Side-chain replacements in a minibinder against a Coriobacteriales thioesterase

The surface that the binder covers comprises a strand near the start of the thioesterase chain, part of another strand, and the adjoining helices. The binder is a miniprotein of 63 residues. All structures and effects on binding described here are computed predictions, not measurements.

Target sequence: MIEAGTKGHIEAIVTSEMTARAIGSGELEVLATPKLAALIEEAAWRSVSGALDEGQTTVGTKLELSHLAPTPTGMQLSCDTTLASVDGKRLTFSFEAHDGEGRVAEGTHERFIVDSDRFFAKASERAKG

Starting binder sequence: QWRYLFPAMLKGVESEEQARALGRKIALRWAARNGEEPDEDRIRLEVTREGDTWKASVWYLVQ

The two are predicted to dock like this:
């Protein structure tokens, strides 16, 4: 059973492949905001995946991210999510990220529980346009 | 009693040694945040490889 209060956690050492320069989201060799967003999403979806019924997954629908500090390569980053509310199929997470110097990010993330096969089939129909 | 701290997927880690070092840091940080004395002797740590990603399962001896 999926329950509010569920926590997710990802730790990363920032590599050269995770920087804004490397992925094209900026010019500096610091952790790219889109990469940080991906880490947050992974912490969130993994935290609830074991509580879902067979054949279900979640898909991201909203991400409000404040990226408050730059993290250069070699530094350790932690991403922590908390499932703040469950409203039917809608899951709302709060999150924080920290590096060795302090808070790096905070925000909210929304995911929806879907049937994997049906959702993918609808997505595939869009490609037939 | 031993408390299981949720498993951490470890990104940007290239060796078991690096994974174990990061897992210890996670445990000590948790202890400091949760009112426990940070103590390496109170850490139990299992590090496994899952595909190209490392995973640390961490327990802490809570008093």
């Amino acid at each position: 059973m999926i329950e509010a209060g569920t926590k997710g956690h990802i730790e990363a050492i920032v590599t050269s492949e995770m920087t804004a320069r490397a992925i094209g989201s900026g010019e500096l060799e610091v952790l790219a905001t889109p990469k940080l967003a991906a880490l947050i999403e992974e912490a969130a979806w993994r935290s609830v995946s074991g509580a879902l019924d067979e054949g279900q997954t979640t898909v991201g629908t909203k991400l409000e991210l404040s990226h408050l500090a730059p993290t250069p390569t070699g530094m350790q980053l932690s991403c922590d999510t908390t499932l703040a509310s469950v409203d039917g199929k809608r899951l709302t997470f709060s999150f924080e990220a920290h590096d060795g110097e302090g808070r790096v990010a905070e925000g909210t993330h929304e995911r929806f529980i879907v049937d994997s096969d049906r959702f993918f089939a609808k997505a595939s129909e869009r490609a037939k346009g | 009693q031993w408390r299981y701290l949720f498993p951490a997927m470890l990104k940007g880690v290239e060796s078991e040694e690096q994974a174990r070092a990061l897992g210890r840091k996670i445990a000590l940080r948790w202890a400091a945040r949760n009112g426990e004395e940070p103590d390496e002797d109170r850490i139990r740590l299992e590090v496994t490889r899952e595909g190209d990603t490392w995973k640390a399962s961490v327990w802490y001896l809570v008093q």

Each mutant is built on and compared with the baseline, the best design up to that point. The starting design, which is the first baseline, has no reliably predicted position on the target, so its contacts cannot be assigned. Replacements are always in the binder.

Mutant 1 has tyrosine in place of Met9 in the first strand, and glutamate in place of both Lys25 and Arg29 in the first helix. The combination is predicted to be neutral. The binder still has no defined placement, and the baseline stands.

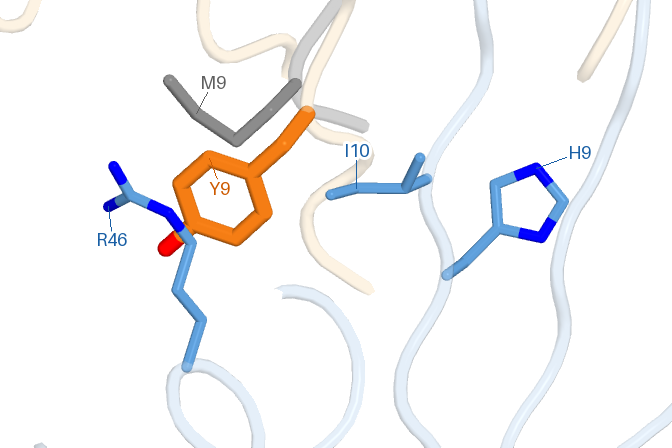
Tyrosine in place of Met9 near target His9, Ile10 and Arg46, with the old side chain gray, the new one orange and target residues blue. Throughout, dashed lines are the polar contacts of just the one model drawn; the description keeps to bonds found in a majority of the models.

Mutant 2 has threonine in place of Lys11 and leucine in place of Gly12 in the first strand, with glutamine in place of Lys25 and arginine in place of Ile26 in the helix. These replacements are predicted to be deleterious and are dropped. Neither design docks reliably, so contacts offer no explanation.

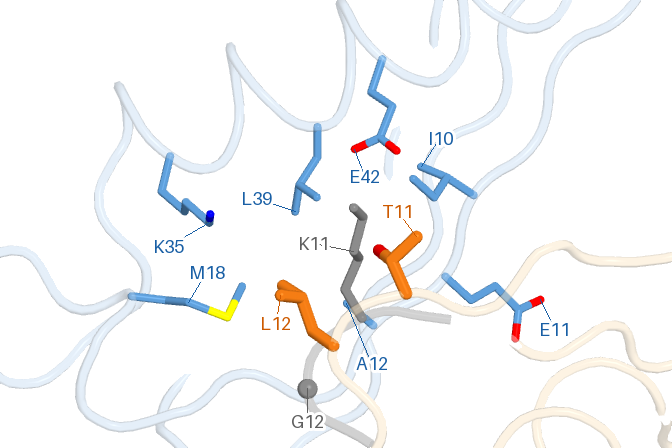
Threonine in place of Lys11 and leucine in place of Gly12, with target Glu11, Met18, Lys35 and Glu42.

Mutant 3 has alanine in place of Met9 and isoleucine in place of Leu10 in the first strand, and glutamate in place of Trp59 in the third. The set is predicted to be beneficial and becomes the baseline. A defined complex now appears, in which the backbone of Ala9 hydrogen-bonds to those of target His9 and Glu11, pairing strand with strand. Binder Ile10 grazes target Glu11, while Glu59 makes no lasting contact. A small side chain at position 9 may let the backbones approach, and β-branched isoleucine suits a strand, but no replacement can be credited alone.

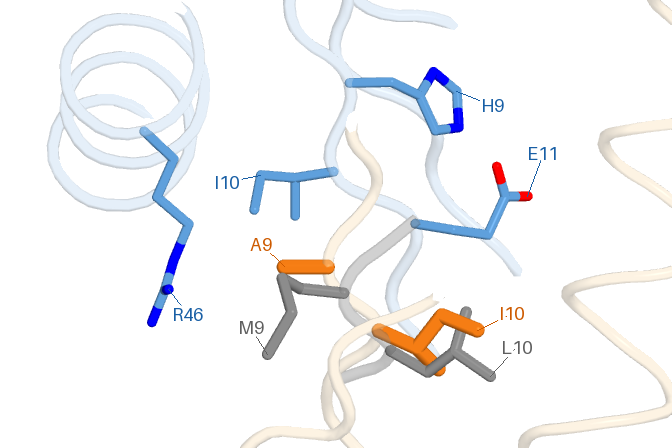
Alanine in place of Met9 and isoleucine in place of Leu10, with target His9, Ile10, Glu11 and Arg46.

Mutant 4 has glutamine in place of Leu22, asparagine in place of Ile26 and isoleucine in place of Lys55. In the helix, Leu22 rests against target Glu11, Ile13 and Gln76, and Ile26 against target His9 and Glu11. Lys55, in the third strand, lies near the like-charged target Arg46. The result is predicted to be strongly deleterious, and no dependable complex remains. Making the helix face polar probably costs more packing than any relief of repulsion can repay.

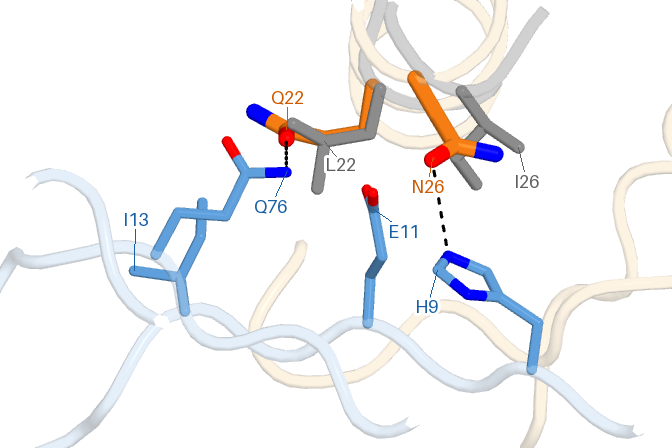
Glutamine in place of Leu22 and asparagine in place of Ile26, with target His9, Glu11, Ile13 and Gln76.

Mutant 5 has leucine in place of Lys11 and glutamine in place of Arg29. Lys11 pairs through its backbone with target Glu11 and Ile13, lies against target Ile10, Leu39 and Glu42, and forms a salt bridge with that Glu42. Arg29 forms a salt bridge with target Glu11. This pair is predicted to be highly deleterious. The binder loses its defined position, plausibly because neither new side chain can pair with an acidic group as the old ones do.

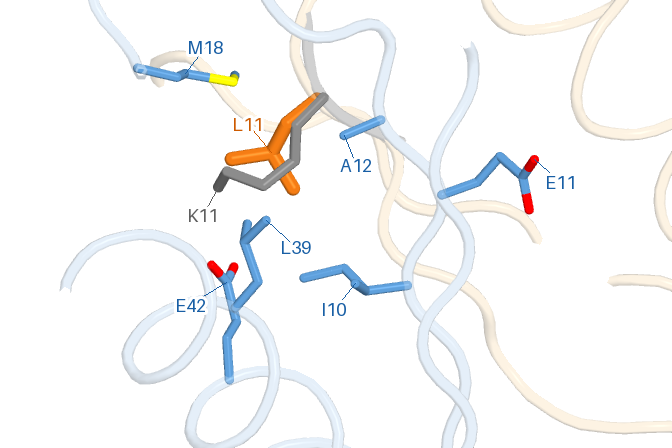
Leucine in place of Lys11, with target Ile10, Glu11, Leu39 and Glu42.

Mutant 6 has glutamate in place of Lys11, reversing the charge that faces target Glu42, and isoleucine in place of Ser57, a third-strand residue with no lasting contact. The change is predicted to be strongly beneficial, and this mutant takes over as the baseline. Binder Glu11 keeps the backbone pairing, lies against target Ala12, Met18 and Leu39, and forms a salt bridge with target Lys35, although it is near the like-charged Glu42. Ile57 and binder Pro7 both meet target Arg46. Binder Ala9 and Ile10 settle against target Ile10 and Glu11, respectively, while Phe6 leaves target His9 and Leu22 draws back from target Glu11 and Ile13. The gain may come from the new charge pairing, from nonpolar cover for the long Arg46 side chain, or from both.

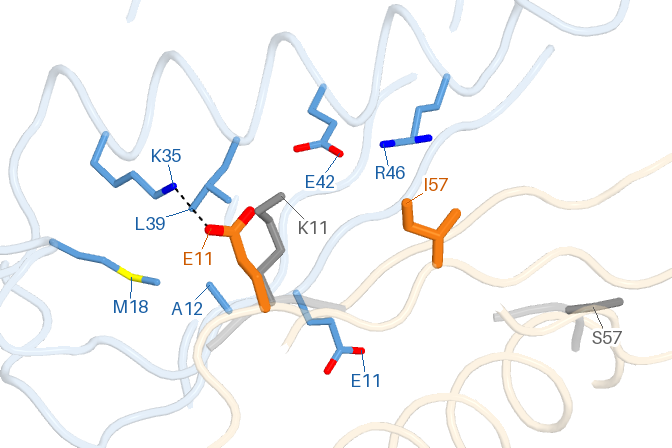
Glutamate in place of Lys11 and isoleucine in place of Ser57, with target Met18, Lys35, Leu39, Glu42 and Arg46.

Mutant 7 has glutamate in place of Ala21 in the helix, glutamate in place of Asp41 in a loop, and isoleucine in place of Val58 in the third strand. None of the old residues steadily touches the target. The effect is predicted to be neutral, leaving the baseline unchanged. The new side chains also stay clear of the interface, which probably explains the tolerance.

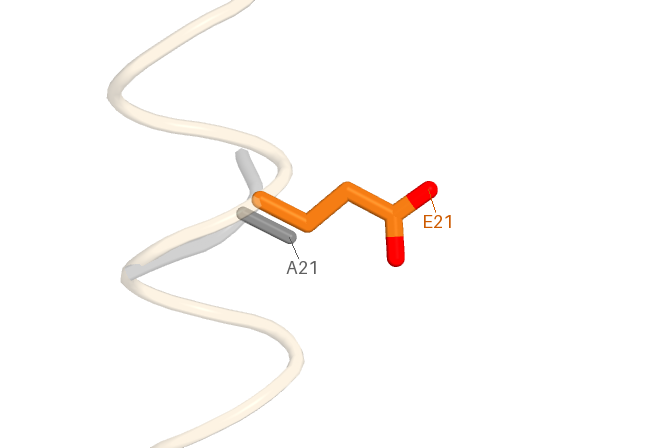
Glutamate in place of Ala21, with no target residue close enough to be drawn.

Mutant 8 repeats those three replacements and adds methionine in place of Phe6, a first-strand residue that now lacks a stable contact. Together they are predicted to be beneficial, and all four enter the baseline. Comparison with mutant 7 points to Met6 as the source of the gain, at least in this background. It has no lasting hold on the target either, so the contacts do not explain the result.

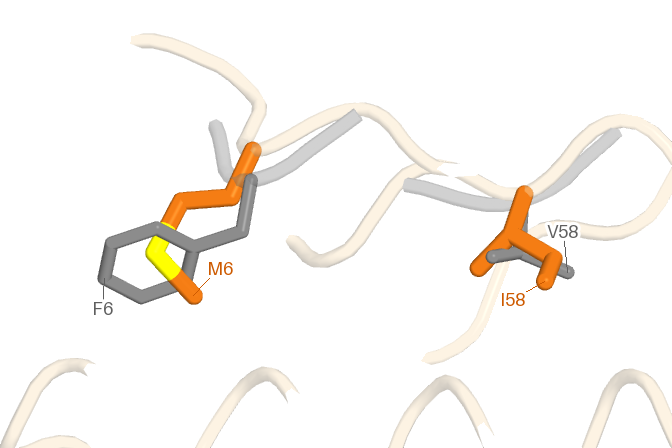
Methionine in place of Phe6 and isoleucine in place of Val58, with no target residue close enough to be drawn.

Mutant 9 has aspartate in place of Glu11, phenylalanine in place of Trp30 and lysine in place of Arg33. Binder Glu11 reaches target Met18, Lys35 and Leu39. From the helix, Trp30 covers target Lys7, Gly8 and His9, and Arg33 forms a salt bridge with target Asp80. Though conservative, the replacements are predicted to be deleterious. Asp11 keeps the backbone pairing and the bridge to Lys35 but loses Leu39, Phe30 touches only His9, and Lys33 does not hold Asp80. Each new side chain is smaller, suggesting that reach matters as well as chemical class.

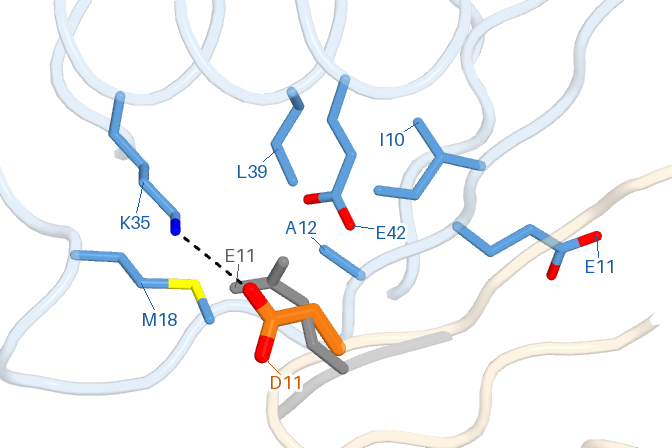
Aspartate in place of Glu11, with target Ala12, Met18, Lys35, Leu39 and Glu42.

Mutant 10 has leucine in place of Ile10, isoleucine in place of Glu11 and glutamate in place of Arg33. The old residues engage target Glu11, Lys35 and Asp80, respectively. The combination is predicted to be markedly deleterious. Leu10 still meets target Glu11, and Ile11 keeps the backbone pairing while lying against target Ile10, Ala12 and Met18. However, the salt bridges to Lys35 and Asp80 are gone, and nonpolar contact apparently does not compensate.

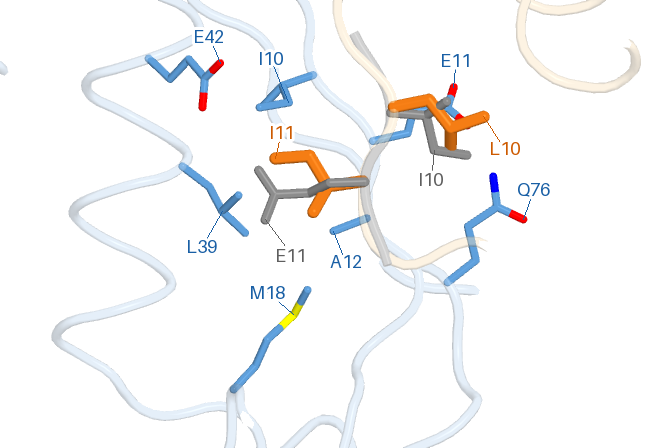
Isoleucine in place of Glu11 and leucine in place of Ile10, with target Ile10, Glu11, Ala12 and Met18.

Mutant 11 has isoleucine in place of Pro7, leucine in place of Ile10, histidine in place of Glu11 and alanine in place of Ile26. Pro7 lies against target Arg46, binder Ile10 and Ile26 against target Glu11, and binder Glu11 pairs with target Lys35. This set is predicted to be strongly deleterious. His11 hydrogen-bonds to target Glu42 but loses Lys35 and Met18, and Leu10 keeps its contact. Ile7 merely brushes target His9, and Ala26 no longer reaches the target. Binder Ala8 also leaves target His9, and Trp30 leaves target Lys7 and Gly8, so the cost is probably spread across the interface.

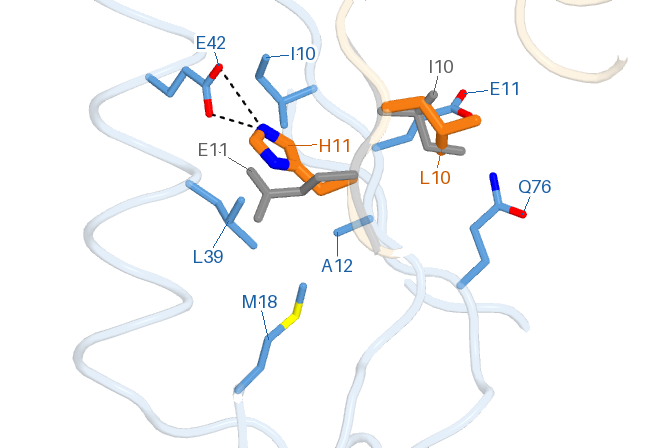
Histidine in place of Glu11 and leucine in place of Ile10, with target Glu11, Ala12, Leu39 and Glu42.

Mutant 12 has glutamine in place of Leu22, glutamine in place of Arg33 and tyrosine in place of Lys55. Leu22 only skims target Ile13, Arg33 pairs with target Asp80, and Lys55, though still near Arg46, now forms a salt bridge with target Glu42. The outcome is predicted to be severely deleterious, with no reliable docking. Loss of the charge pairs is a likely cause, although a polar residue at position 22 may also unsettle the helix.

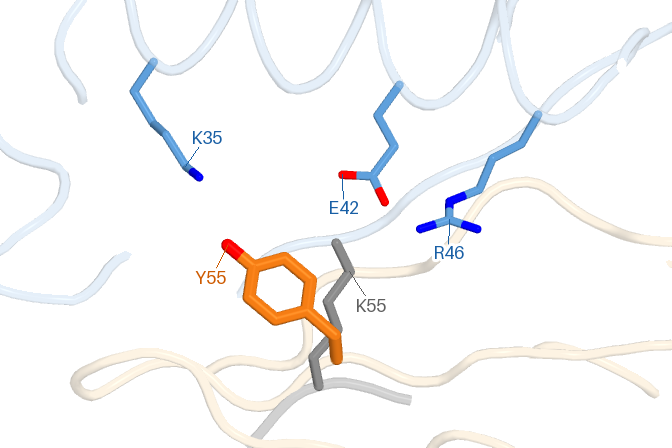
Tyrosine in place of Lys55, laid onto the baseline pose, with target Lys35, Glu42 and Arg46.

Mutant 13 has tyrosine in place of Ala9, proline in place of Ile10 and glutamate in place of Arg20. Ala9 pairs with the target strand and touches target Ile10, binder Ile10 touches target Glu11, and the helical Arg20 has no steady partner. These replacements are predicted to be highly deleterious, and the complex is no longer well defined. Proline lacks an amide hydrogen and tends to distort strands, while tyrosine may be too bulky where the backbones meet.

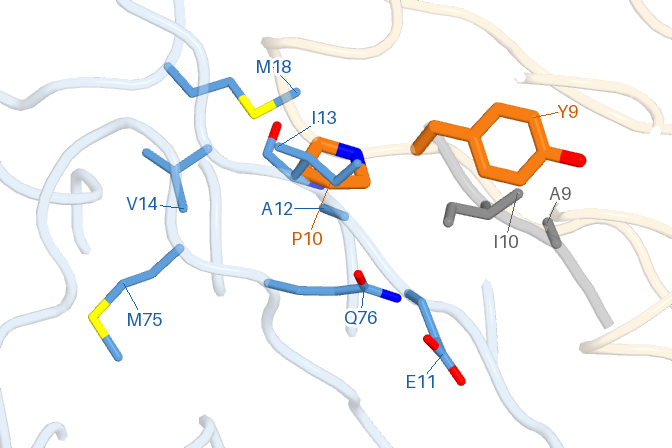
Proline in place of Ile10 and tyrosine in place of Ala9, laid onto the baseline pose, with target Glu11, Ala12, Ile13 and Gln76.

Mutant 14 has valine in place of Ala8, which rests on target His9, and arginine in place of Ile26, which rests on target Glu11. The pair is predicted to be strongly deleterious. Both contacts persist, and Arg26 even adds a salt bridge to target Glu11, but binder Glu11 loses target Met18 and Trp30 loses target Gly8. The larger side chains may disturb the fit, and the new bridge may add little because Arg29 already serves that glutamate.

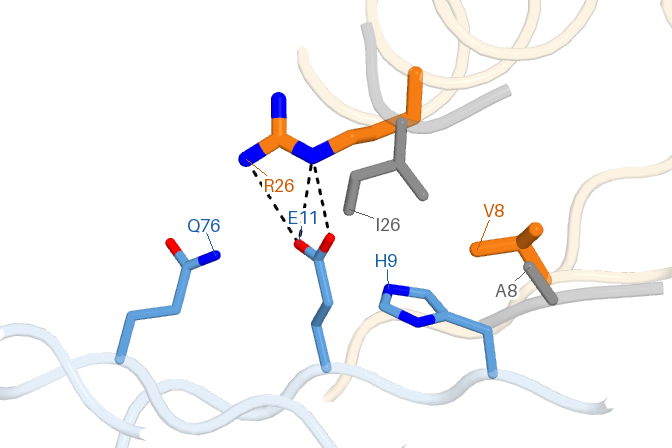
Arginine in place of Ile26 and valine in place of Ala8, with target His9, Glu11 and Gln76.

Mutant 15 has isoleucine in place of Ala9, threonine in place of Ile10, aspartate in place of Glu11 and phenylalanine in place of Lys55. The first three old residues line the target strand, and Lys55 pairs with target Glu42. The effect is predicted to be severely deleterious, leaving the binder's placement uncertain. Since Asp11 still docks in mutant 9, added bulk at position 9, lost packing at 10 and lost charge at 55 are the likelier causes.

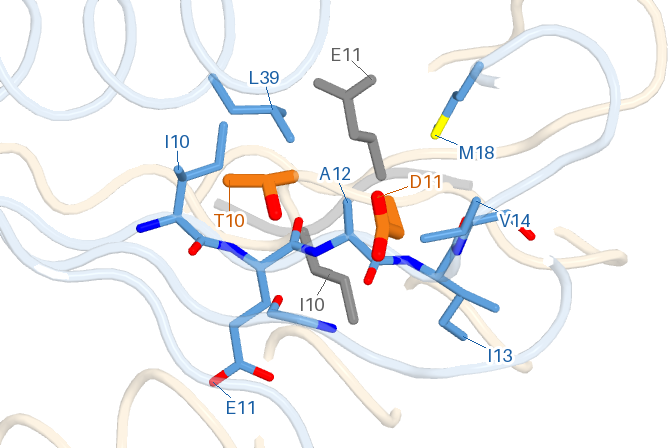
Aspartate in place of Glu11 and threonine in place of Ile10, laid onto the baseline pose, with target Glu11, Ala12, Met18 and Leu39.

Mutant 16 has leucine in place of Ile10, lysine in place of Glu11, lysine in place of Val13 and methionine in place of Lys55. The old residues respectively touch target Glu11, pair with target Lys35, graze target Ile13 and pair with target Glu42. The set is predicted to be markedly deleterious. The binder shifts, and Lys11 bridges to Glu42 while losing Lys35, Met18, Leu39 and the backbone bond to Ile13. Leu10 keeps its contact, Lys13 brushes target Ile13 and Gln76, and Met55 lies against Arg46. Binder Glu50 gains a salt bridge with Arg46, and Met6 and Leu22 reach the target strand, but Pro7 leaves Arg46 and Trp30 leaves target Lys7 and Gly8. The new contacts seemingly cannot offset the weakened strand pairing and lost packing.

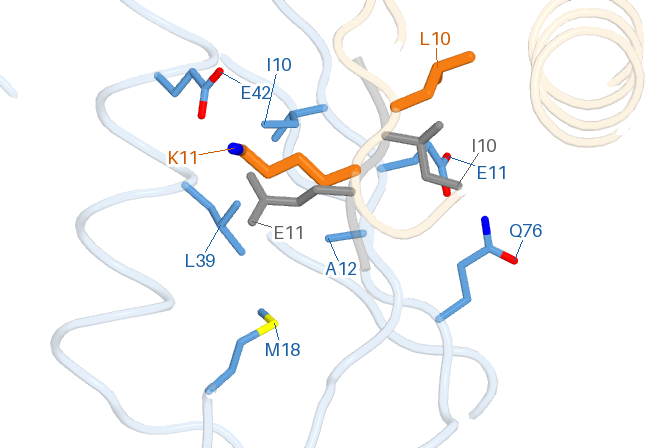
Lysine in place of Glu11 and leucine in place of Ile10, with target Ile10, Glu11, Ala12 and Glu42.

The best design overall is mutant 8, which also carries the replacements from mutants 3 and 6. It has a confidently modelled interface and is predicted to bind far better than the start.

Final binder sequence: QWRYLMPAAIEGVESEEQARELGRKIALRWAARNGEEPDEERIRLEVTREGDTWKAIIEYLVQ

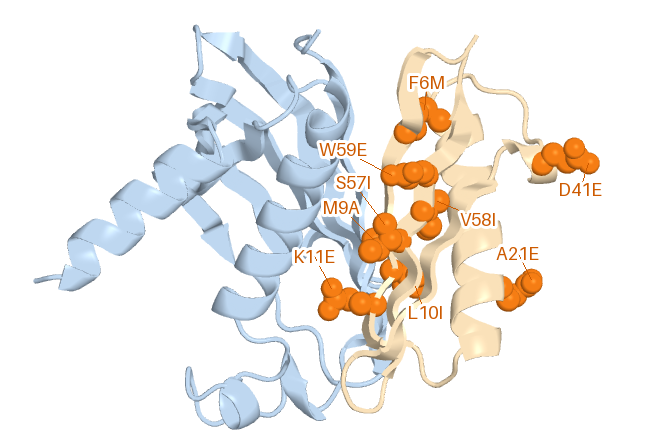
The final complex, with the target pale blue, the binder pale orange and side chains that differ from the start as orange spheres.

For this target, the predictions favor a binder strand that pairs with the backbone of target His9, Glu11 and Ile13. That strand does best with alanine at binder positions 8 and 9, isoleucine at 10, and a glutamate at 11 that reaches target Lys35 while lying against Met18 and Leu39. On the binder helix, the favored residues are a broad aromatic Trp30 over target Lys7 to His9, a nonpolar Ile26 and a basic Arg29 at target Glu11, and Arg33 opposite target Asp80. Binder Lys55 complements target Glu42, and the nonpolar Pro7 and Ile57 cover target Arg46. Methionine is preferred at position 6 for reasons the contacts leave open.

The predictions disfavor bulk or proline in the pairing segment, polar residues at binder positions 22 and 26, smaller side chains at 11, 30 and 33, and loss of the charges at 11, 29, 33 and 55. Because these replacements appear only in combination, the individual preferences remain inferences.